Shaping a minibinder for citrate lyase acyl carrier protein

How can one binder suit a surface that is oily in one place and charged in the next? This site on citrate lyase acyl carrier protein, from Bacillota, sets a nonpolar patch between a polar loop and several arginines. Burying nonpolar groups is generally favorable, while polar groups need new partners for the water they lose.

Target sequence: MEIKKAAVAGTMESSDVYVEIKPASDIAVQIESVVAQQFGEEIERVVRQVLEENGVKGAHVSLNDKGAVECVIRARVETAIRRGEGERDQ

Starting binder, 77 residues: NKLEKYAKIFLQYLLKELRKNPKISDKKLKIIAKSKVMKKIGGKESEIFKVEMNALLNAVFDLYIDDLREEVKKENQ

Here is the predicted structure of the unmutated complex.
Amino acid sequence: MEIKKAAVAGTMESSDVYVEIKPASDIAVQIESVVAQQFGEEIERVVRQVLEENGVKGAHVSLNDKGAVECVIRARVETAIRRGEGERDQ
Amino acid sequence: NKLEKYAKIFLQYLLKELRKNPKISDKKLKIIAKSKVMKKIGGKESEIFKVEMNALLNAVFDLYIDDLREEVKKENQ
């Protein structure tokens, strides 16, 4: 999938994650998390995995994590990808 | 895991409500389906589980709502 526009998903609420995605020529992931020292590398790995699974070759992704479990992170990143690709799913 | 189990049940409740009232607003639909899931959970789970569940249900709603509405629209054609 190609990221064509800036998009967001999620909230700043407890146990949620706020995700921003932008068009880019490369993949860059920036993570702020309440558990960054313990889980920052694992969160980044999950984000990169979701990008790869969706065939995203270029995006700058920023996360602000308030303690989301992995399935919430995956859902919010995928929503951001779909919104950045366009309004309708192919 | 229990979070994913209830998320699947939530999706079933969303479809049921959409089939009953295809023009229901996202806000009302989400409130009804979340209320049904929380009733099914009852007092069985911790407050932390309920907070995580609320976040997951919001995330799952945002991810799938357009797909669910399209599915119901196709069923009515």

The starting binder meets the target through helix 3. Binder E52 rests against target V69, A55 against target S15, L56 against target C71 and V72, and A59 against target R76. Binder L63 lies across target A75, E78, T79 and R82, while binder D62 and D67 form salt bridges with target R76 and R82, respectively.

All structures here, and all verdicts on binding, are computed rather than measured. Each round mutates the best design so far, so mutations always name binder residues.

Round 1. Problem: Is D62->L predicted to strengthen or weaken binding? Solution: To weaken it greatly, so D62 stays. Leucine cannot form the salt bridge that aspartate makes with target R76. That loss is a likely cause, though the variant cannot be placed reliably on the target.

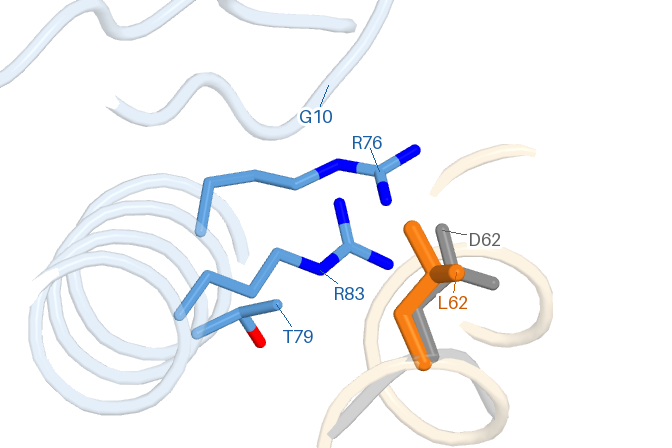
D62->L overlaid on the earlier pose near target R76, T79 and R83, with the old side chain gray, the new one orange and target residues blue. In every panel, a dashed line is a polar contact in that particular model; the description keeps to bonds found in a majority of the models.

Round 2. Problem: Does a variant with L56->F and A59->R at least match the best design so far? Solution: No, its predicted binding falls far short. No dependable binding pose emerges. Phenylalanine adds bulk where leucine meets target C71 and V72, and arginine puts a long, positive side chain where alanine meets target R76. Crowding or charge repulsion could be responsible.

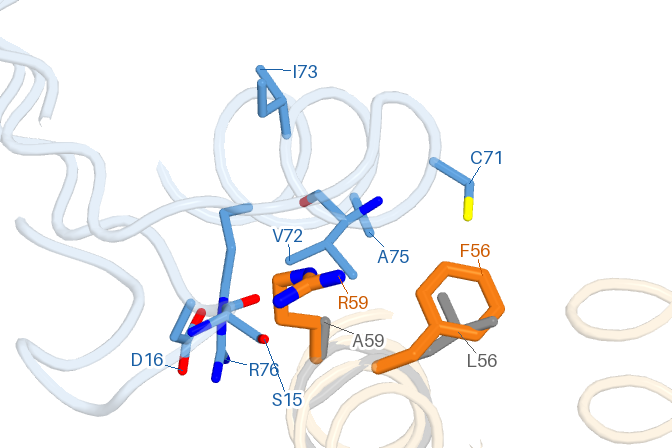
L56->F and A59->R overlaid on the earlier pose, with target C71, V72 and R76.

Round 3. Problem: Should D62->Q with L63->F be avoided? Solution: Yes, predicted binding drops steeply. Glutamine lacks the charge that pairs with target R76, and a rigid ring may not fit leucine's place by target A75 and R82. The pose is uncertain, and the two effects cannot be separated.

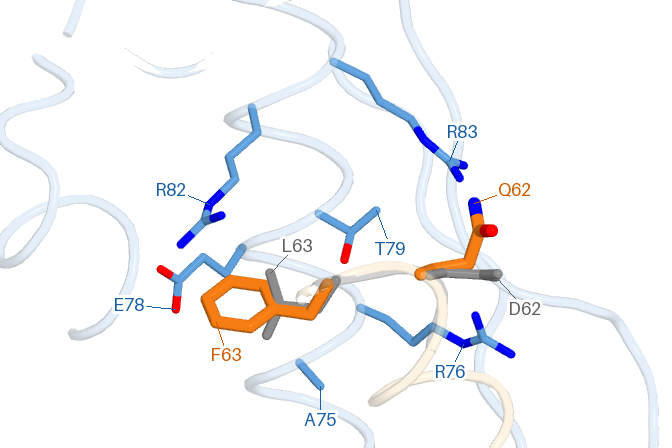
D62->Q and L63->F overlaid on the earlier pose, with target A75, R76 and R82.

Round 4. Problem: Does binding drop with D66->K? Solution: Yes, it is predicted to drop, and D66 stays. This reverses a charge on helix 3, but neither side chain keeps a lasting contact with the target, so the contacts do not explain the result.

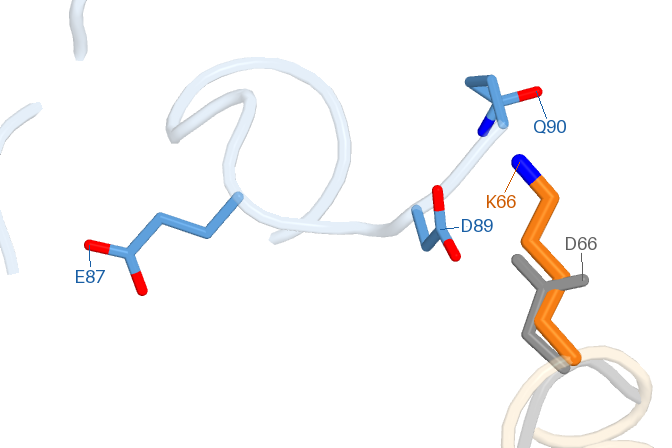
D66->K with target E87, D89 and Q90.

Round 5. Problem: True or false: with E52->A and D67->Y, the binder falls behind the best design so far. Solution: True, it is predicted to bind far less well. Alanine offers target V69 less surface than glutamate does, and tyrosine cannot keep the salt bridge to target R82. Either loss may matter, and the modelled complex is too uncertain to say which.

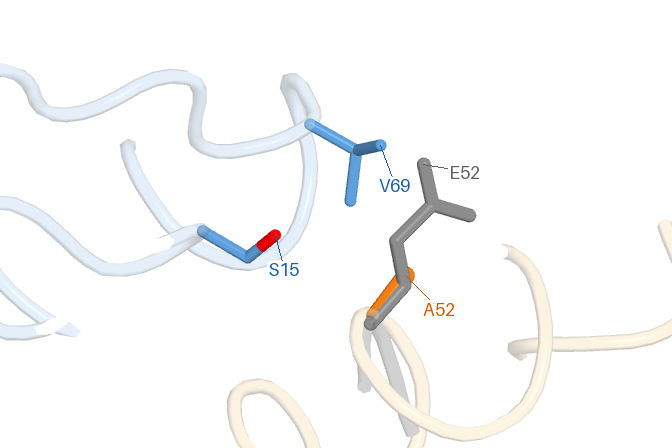
E52->A with target S15 and V69.

Round 6. Problem: Are V51->Y and L56->K together expected to strengthen or weaken binding? Solution: To weaken it severely. The binder adopts a different pose, in which K56 hydrogen-bonds to target S14, whereas L56 covers target C71 and V72. Position 51 loses its faint contact with target S14 and S15. A charged lysine plausibly suits the nonpolar patch poorly, although tyrosine may contribute too.

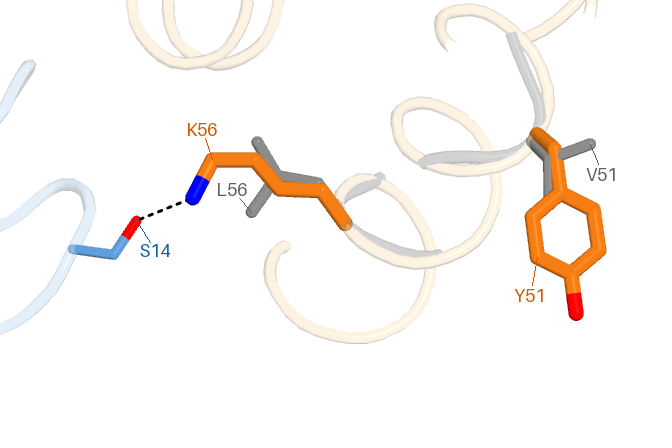
V51->Y and L56->K with target S14, the old binder overlaid on the new pose.

Round 7. Problem: I need a binder at least as good as the best design so far. Does L3->F with Q12->K clear that bar? Solution: Yes, it is predicted to surpass it, and both helix 1 mutations carry forward. Binder L3 only grazes target V69, whereas F3 sits against target V69 and C71. Position 12 makes no sustained contact either way, and binder L63 loses touch with target T79. Fuller coverage of the nonpolar patch may explain the gain, but neither mutation is tested alone.

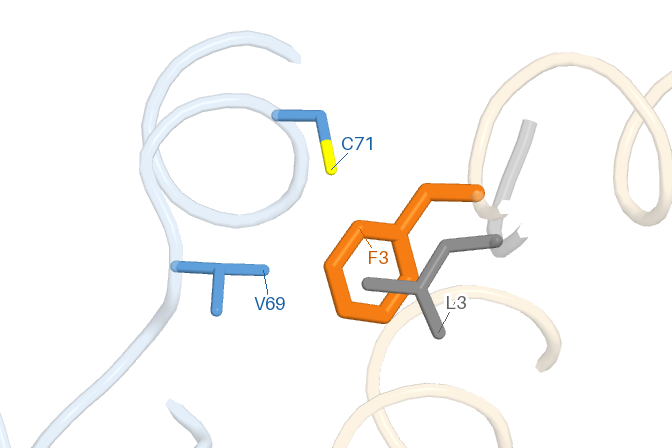
L3->F with target V69 and C71.

Round 8. Problem: Should E52->Q be avoided? Solution: No, it boosts predicted binding and carries forward. Both side chains lean on target V69, so the contacts alone give no reason. Glutamine keeps glutamate's shape without its charge, which may make it cheaper to bury beside valine.

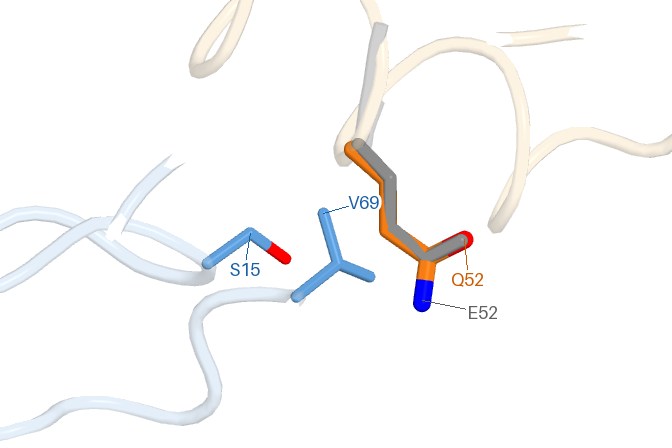
E52->Q with target S15 and V69.

Round 9. Problem: Judge L63->V: does binding drop? Solution: Yes, computed binding drops sharply. Leucine reaches target A75, E78 and R82, but the shorter valine side chain reaches only A75. Its backbone keeps a hydrogen bond to target R88 and adds one to target R82, and binder D62 gains a salt bridge with target R83. These polar additions apparently cannot replace the lost packing.

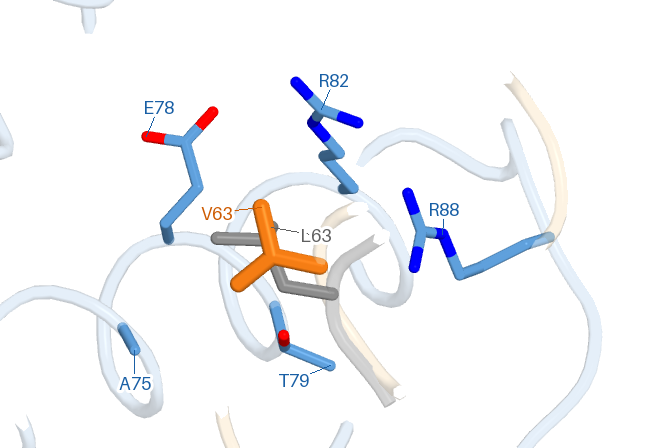
L63->V with target A75, E78, R82 and R88.

Round 10. Problem: True or false: A55->L binds less well than the best design so far. Solution: True, by a wide predicted margin. Alanine's methyl group nestles against target S15, and with leucine no convincing complex forms. There is probably too little room beside this loop for the larger side chain.

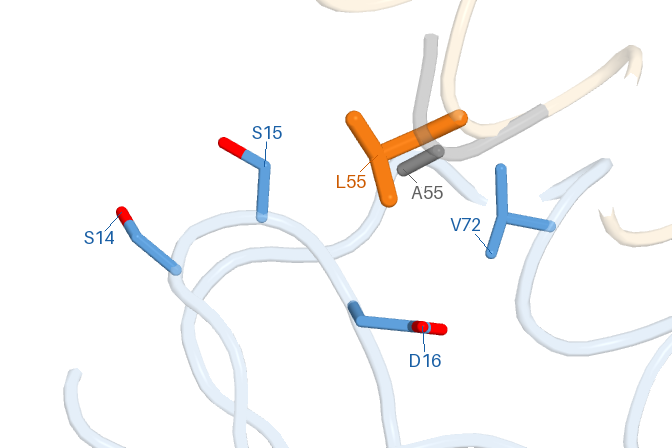
A55->L with target S14, S15, D16 and V72.

Round 11. Problem: Do Q52->F and A55->M strengthen or weaken predicted binding? Solution: They weaken it greatly. F52 touches target S15 as well as V69, and M55 extends beyond target S15 to D16 and V72. Binder L63 regains target T79, while binder F3 loses target V69. The added bulk may disturb the fit even as it creates contacts.

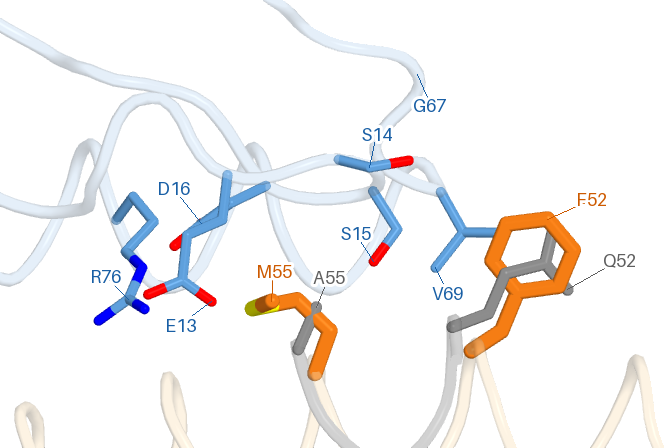
Q52->F and A55->M with target S15, D16 and V69.

Round 12. Problem: Is L56->F at least as good as the best design so far? Solution: Yes, predicted binding is about the same, though without a gain L56 stays. Either side chain covers target C71 and V72, suggesting that this patch accepts both nonpolar shapes. Elsewhere, binder L63 regains target T79, binder F3 loses target V69, and binder D62 loses its backbone hydrogen bond to target R88. The result points to A59->R as the trouble in round 2, although the parent design differs.

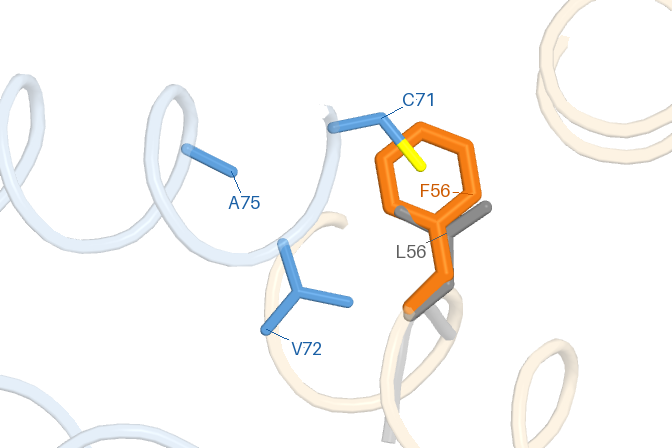
L56->F with target C71, V72 and A75.

Round 13. Problem: Should the pair I48->F and A55->Q be avoided? Solution: Yes, modelled binding falls a long way. Position 48 only brushes target S15 before and after. Q55 keeps alanine's contact with target S15, touches target D16, and hydrogen-bonds to target E13 and the backbone of target S14. These gains do not explain the decline, though crowding at position 55 would agree with round 10.

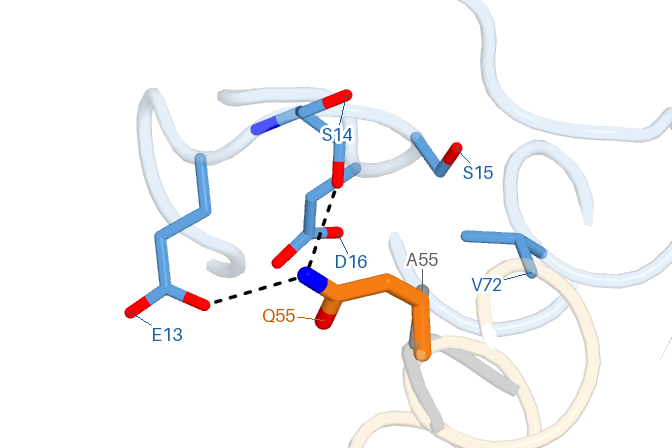
A55->Q with target E13, S14, S15 and D16.

Round 14. Problem: Does binding drop with A59->L and L63->I? Solution: Yes, a large drop is predicted. The variant has no trustworthy pose. Leucine may crowd target R76 where alanine fits, and isoleucine changes the shape presented to target A75, E78 and R82.

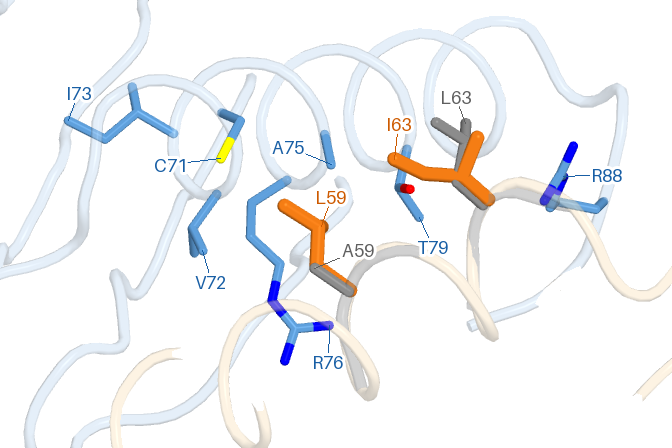
A59->L and L63->I overlaid on the earlier pose, with target A75, R76 and T79.

Round 15. Problem: True or false: with A55->G and L56->P, the binder no longer equals the best design so far. Solution: True, it is expected to bind much less well. The original residues meet target S15, C71 and V72, while the variant's placement is unresolved. Glycine is flexible and proline interrupts backbone hydrogen bonding, so the pair may destabilize helix 3.

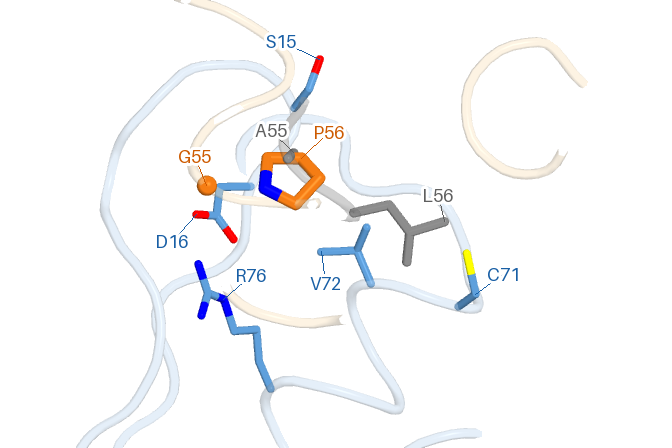
A55->G and L56->P with target S15, C71 and V72.

Round 16. Problem: Is V51->A with Q52->L predicted to strengthen or weaken binding? Solution: To weaken it sharply. Position 51 loses a glancing contact with target S14 but still skims target S15, and L52 meets target V69 as glutamine does. Such small contact changes leave the large loss unexplained.

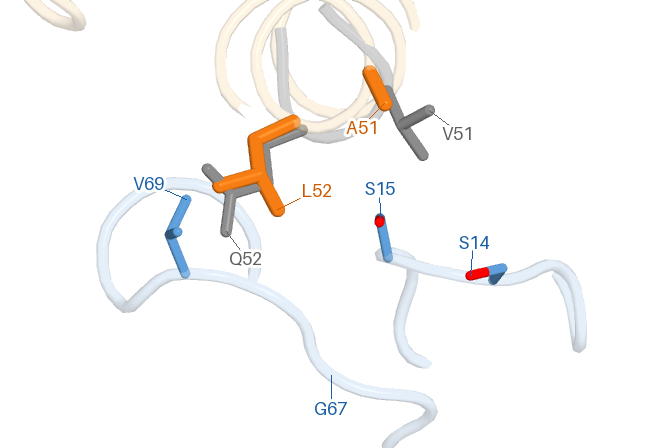
V51->A and Q52->L with target S14, S15 and V69.

Round 17. Problem: Does Q52->L with A59->I measure up to the best design so far? Solution: No, it is predicted to fall far short. Binder Q52 and A59 lie against target V69 and R76, respectively, but their replacements cannot be positioned with confidence. Isoleucine may be too bulky beside the arginine, and Q52->L, shared with round 16, is also suspect.

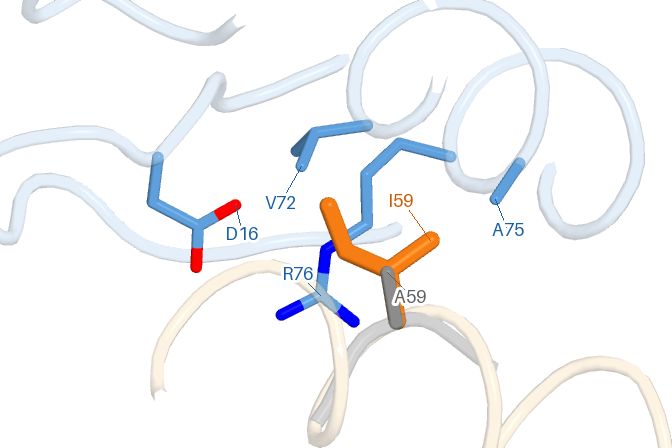
A59->I overlaid on the earlier pose, with target V72, A75 and R76.

Round 18. Problem: Should A55->S with L56->S be avoided? Solution: Yes, predicted binding plunges. S55 stays against target S15 and adds a hydrogen bond to its backbone, but S56 scarcely reaches target C71 and V72. Losing leucine's nonpolar coverage probably outweighs the new bond.

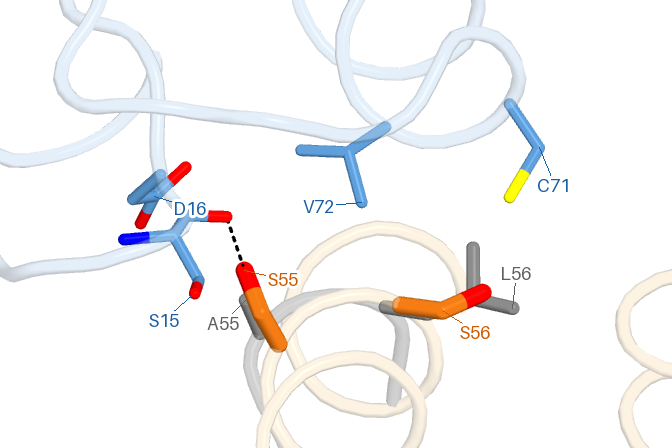
A55->S and L56->S with target S15, C71 and V72.

Round 19. Problem: Judge L63->I alone: does binding drop? Solution: Yes, predicted binding drops steeply, and L63 stays. Leucine spans target A75, E78 and R82, whereas isoleucine yields no reliable pose. The two are equal in size, but isoleucine, like valine, branches next to the backbone, so shape seems to matter. This mutation could by itself account for round 14.

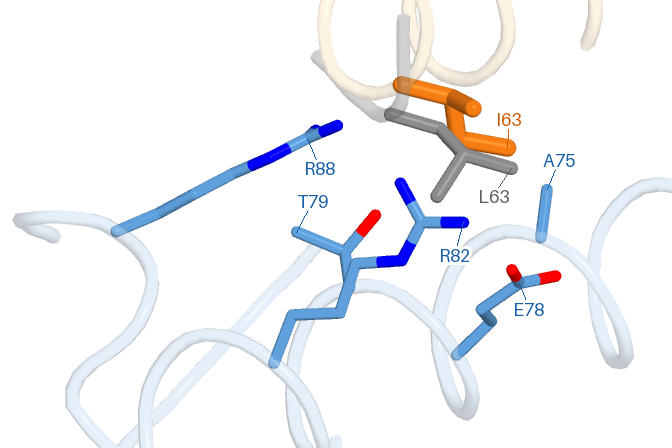
L63->I with target A75, E78 and R82.

The best design overall comes from round 8 and carries L3->F, Q12->K and E52->Q. It is predicted to bind far better than the start, and its interface is modelled with confidence.

Final binder: NKFEKYAKIFLKYLLKELRKNPKISDKKLKIIAKSKVMKKIGGKESEIFKVQMNALLNAVFDLYIDDLREEVKKENQ

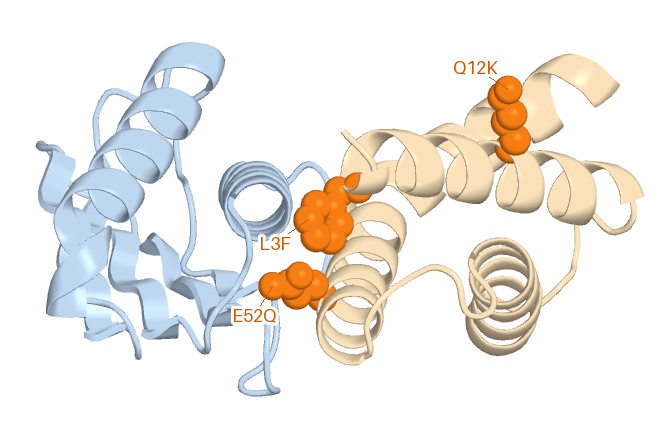
The final complex, with the target pale blue, the binder pale orange and side chains that differ from the start as orange spheres.

What does this target want from a binder? At the nonpolar patch, the predictions favor leucine or phenylalanine at binder position 56 over target C71 and V72, and neutral glutamine at 52 beside target V69. They also favor binder F3 against target V69 and C71, though it is tested only together with K12. Small alanines suit binder positions 55 and 59, facing target S15 and R76, with the evidence at 59 coming only from paired mutations. At the charged end, they favor leucine at binder position 63, flanked by aspartates at 62 and, less certainly, 67 to pair with target R76 and R82.

The predictions disfavor bulk at binder position 55, valine or isoleucine at 63, loss of the charge at 62, and lysine at 66. Paired mutations also caution against large residues at 59 and polar or helix-breaking ones at 56. Throughout, extra contacts alone are a poor guide to predicted binding.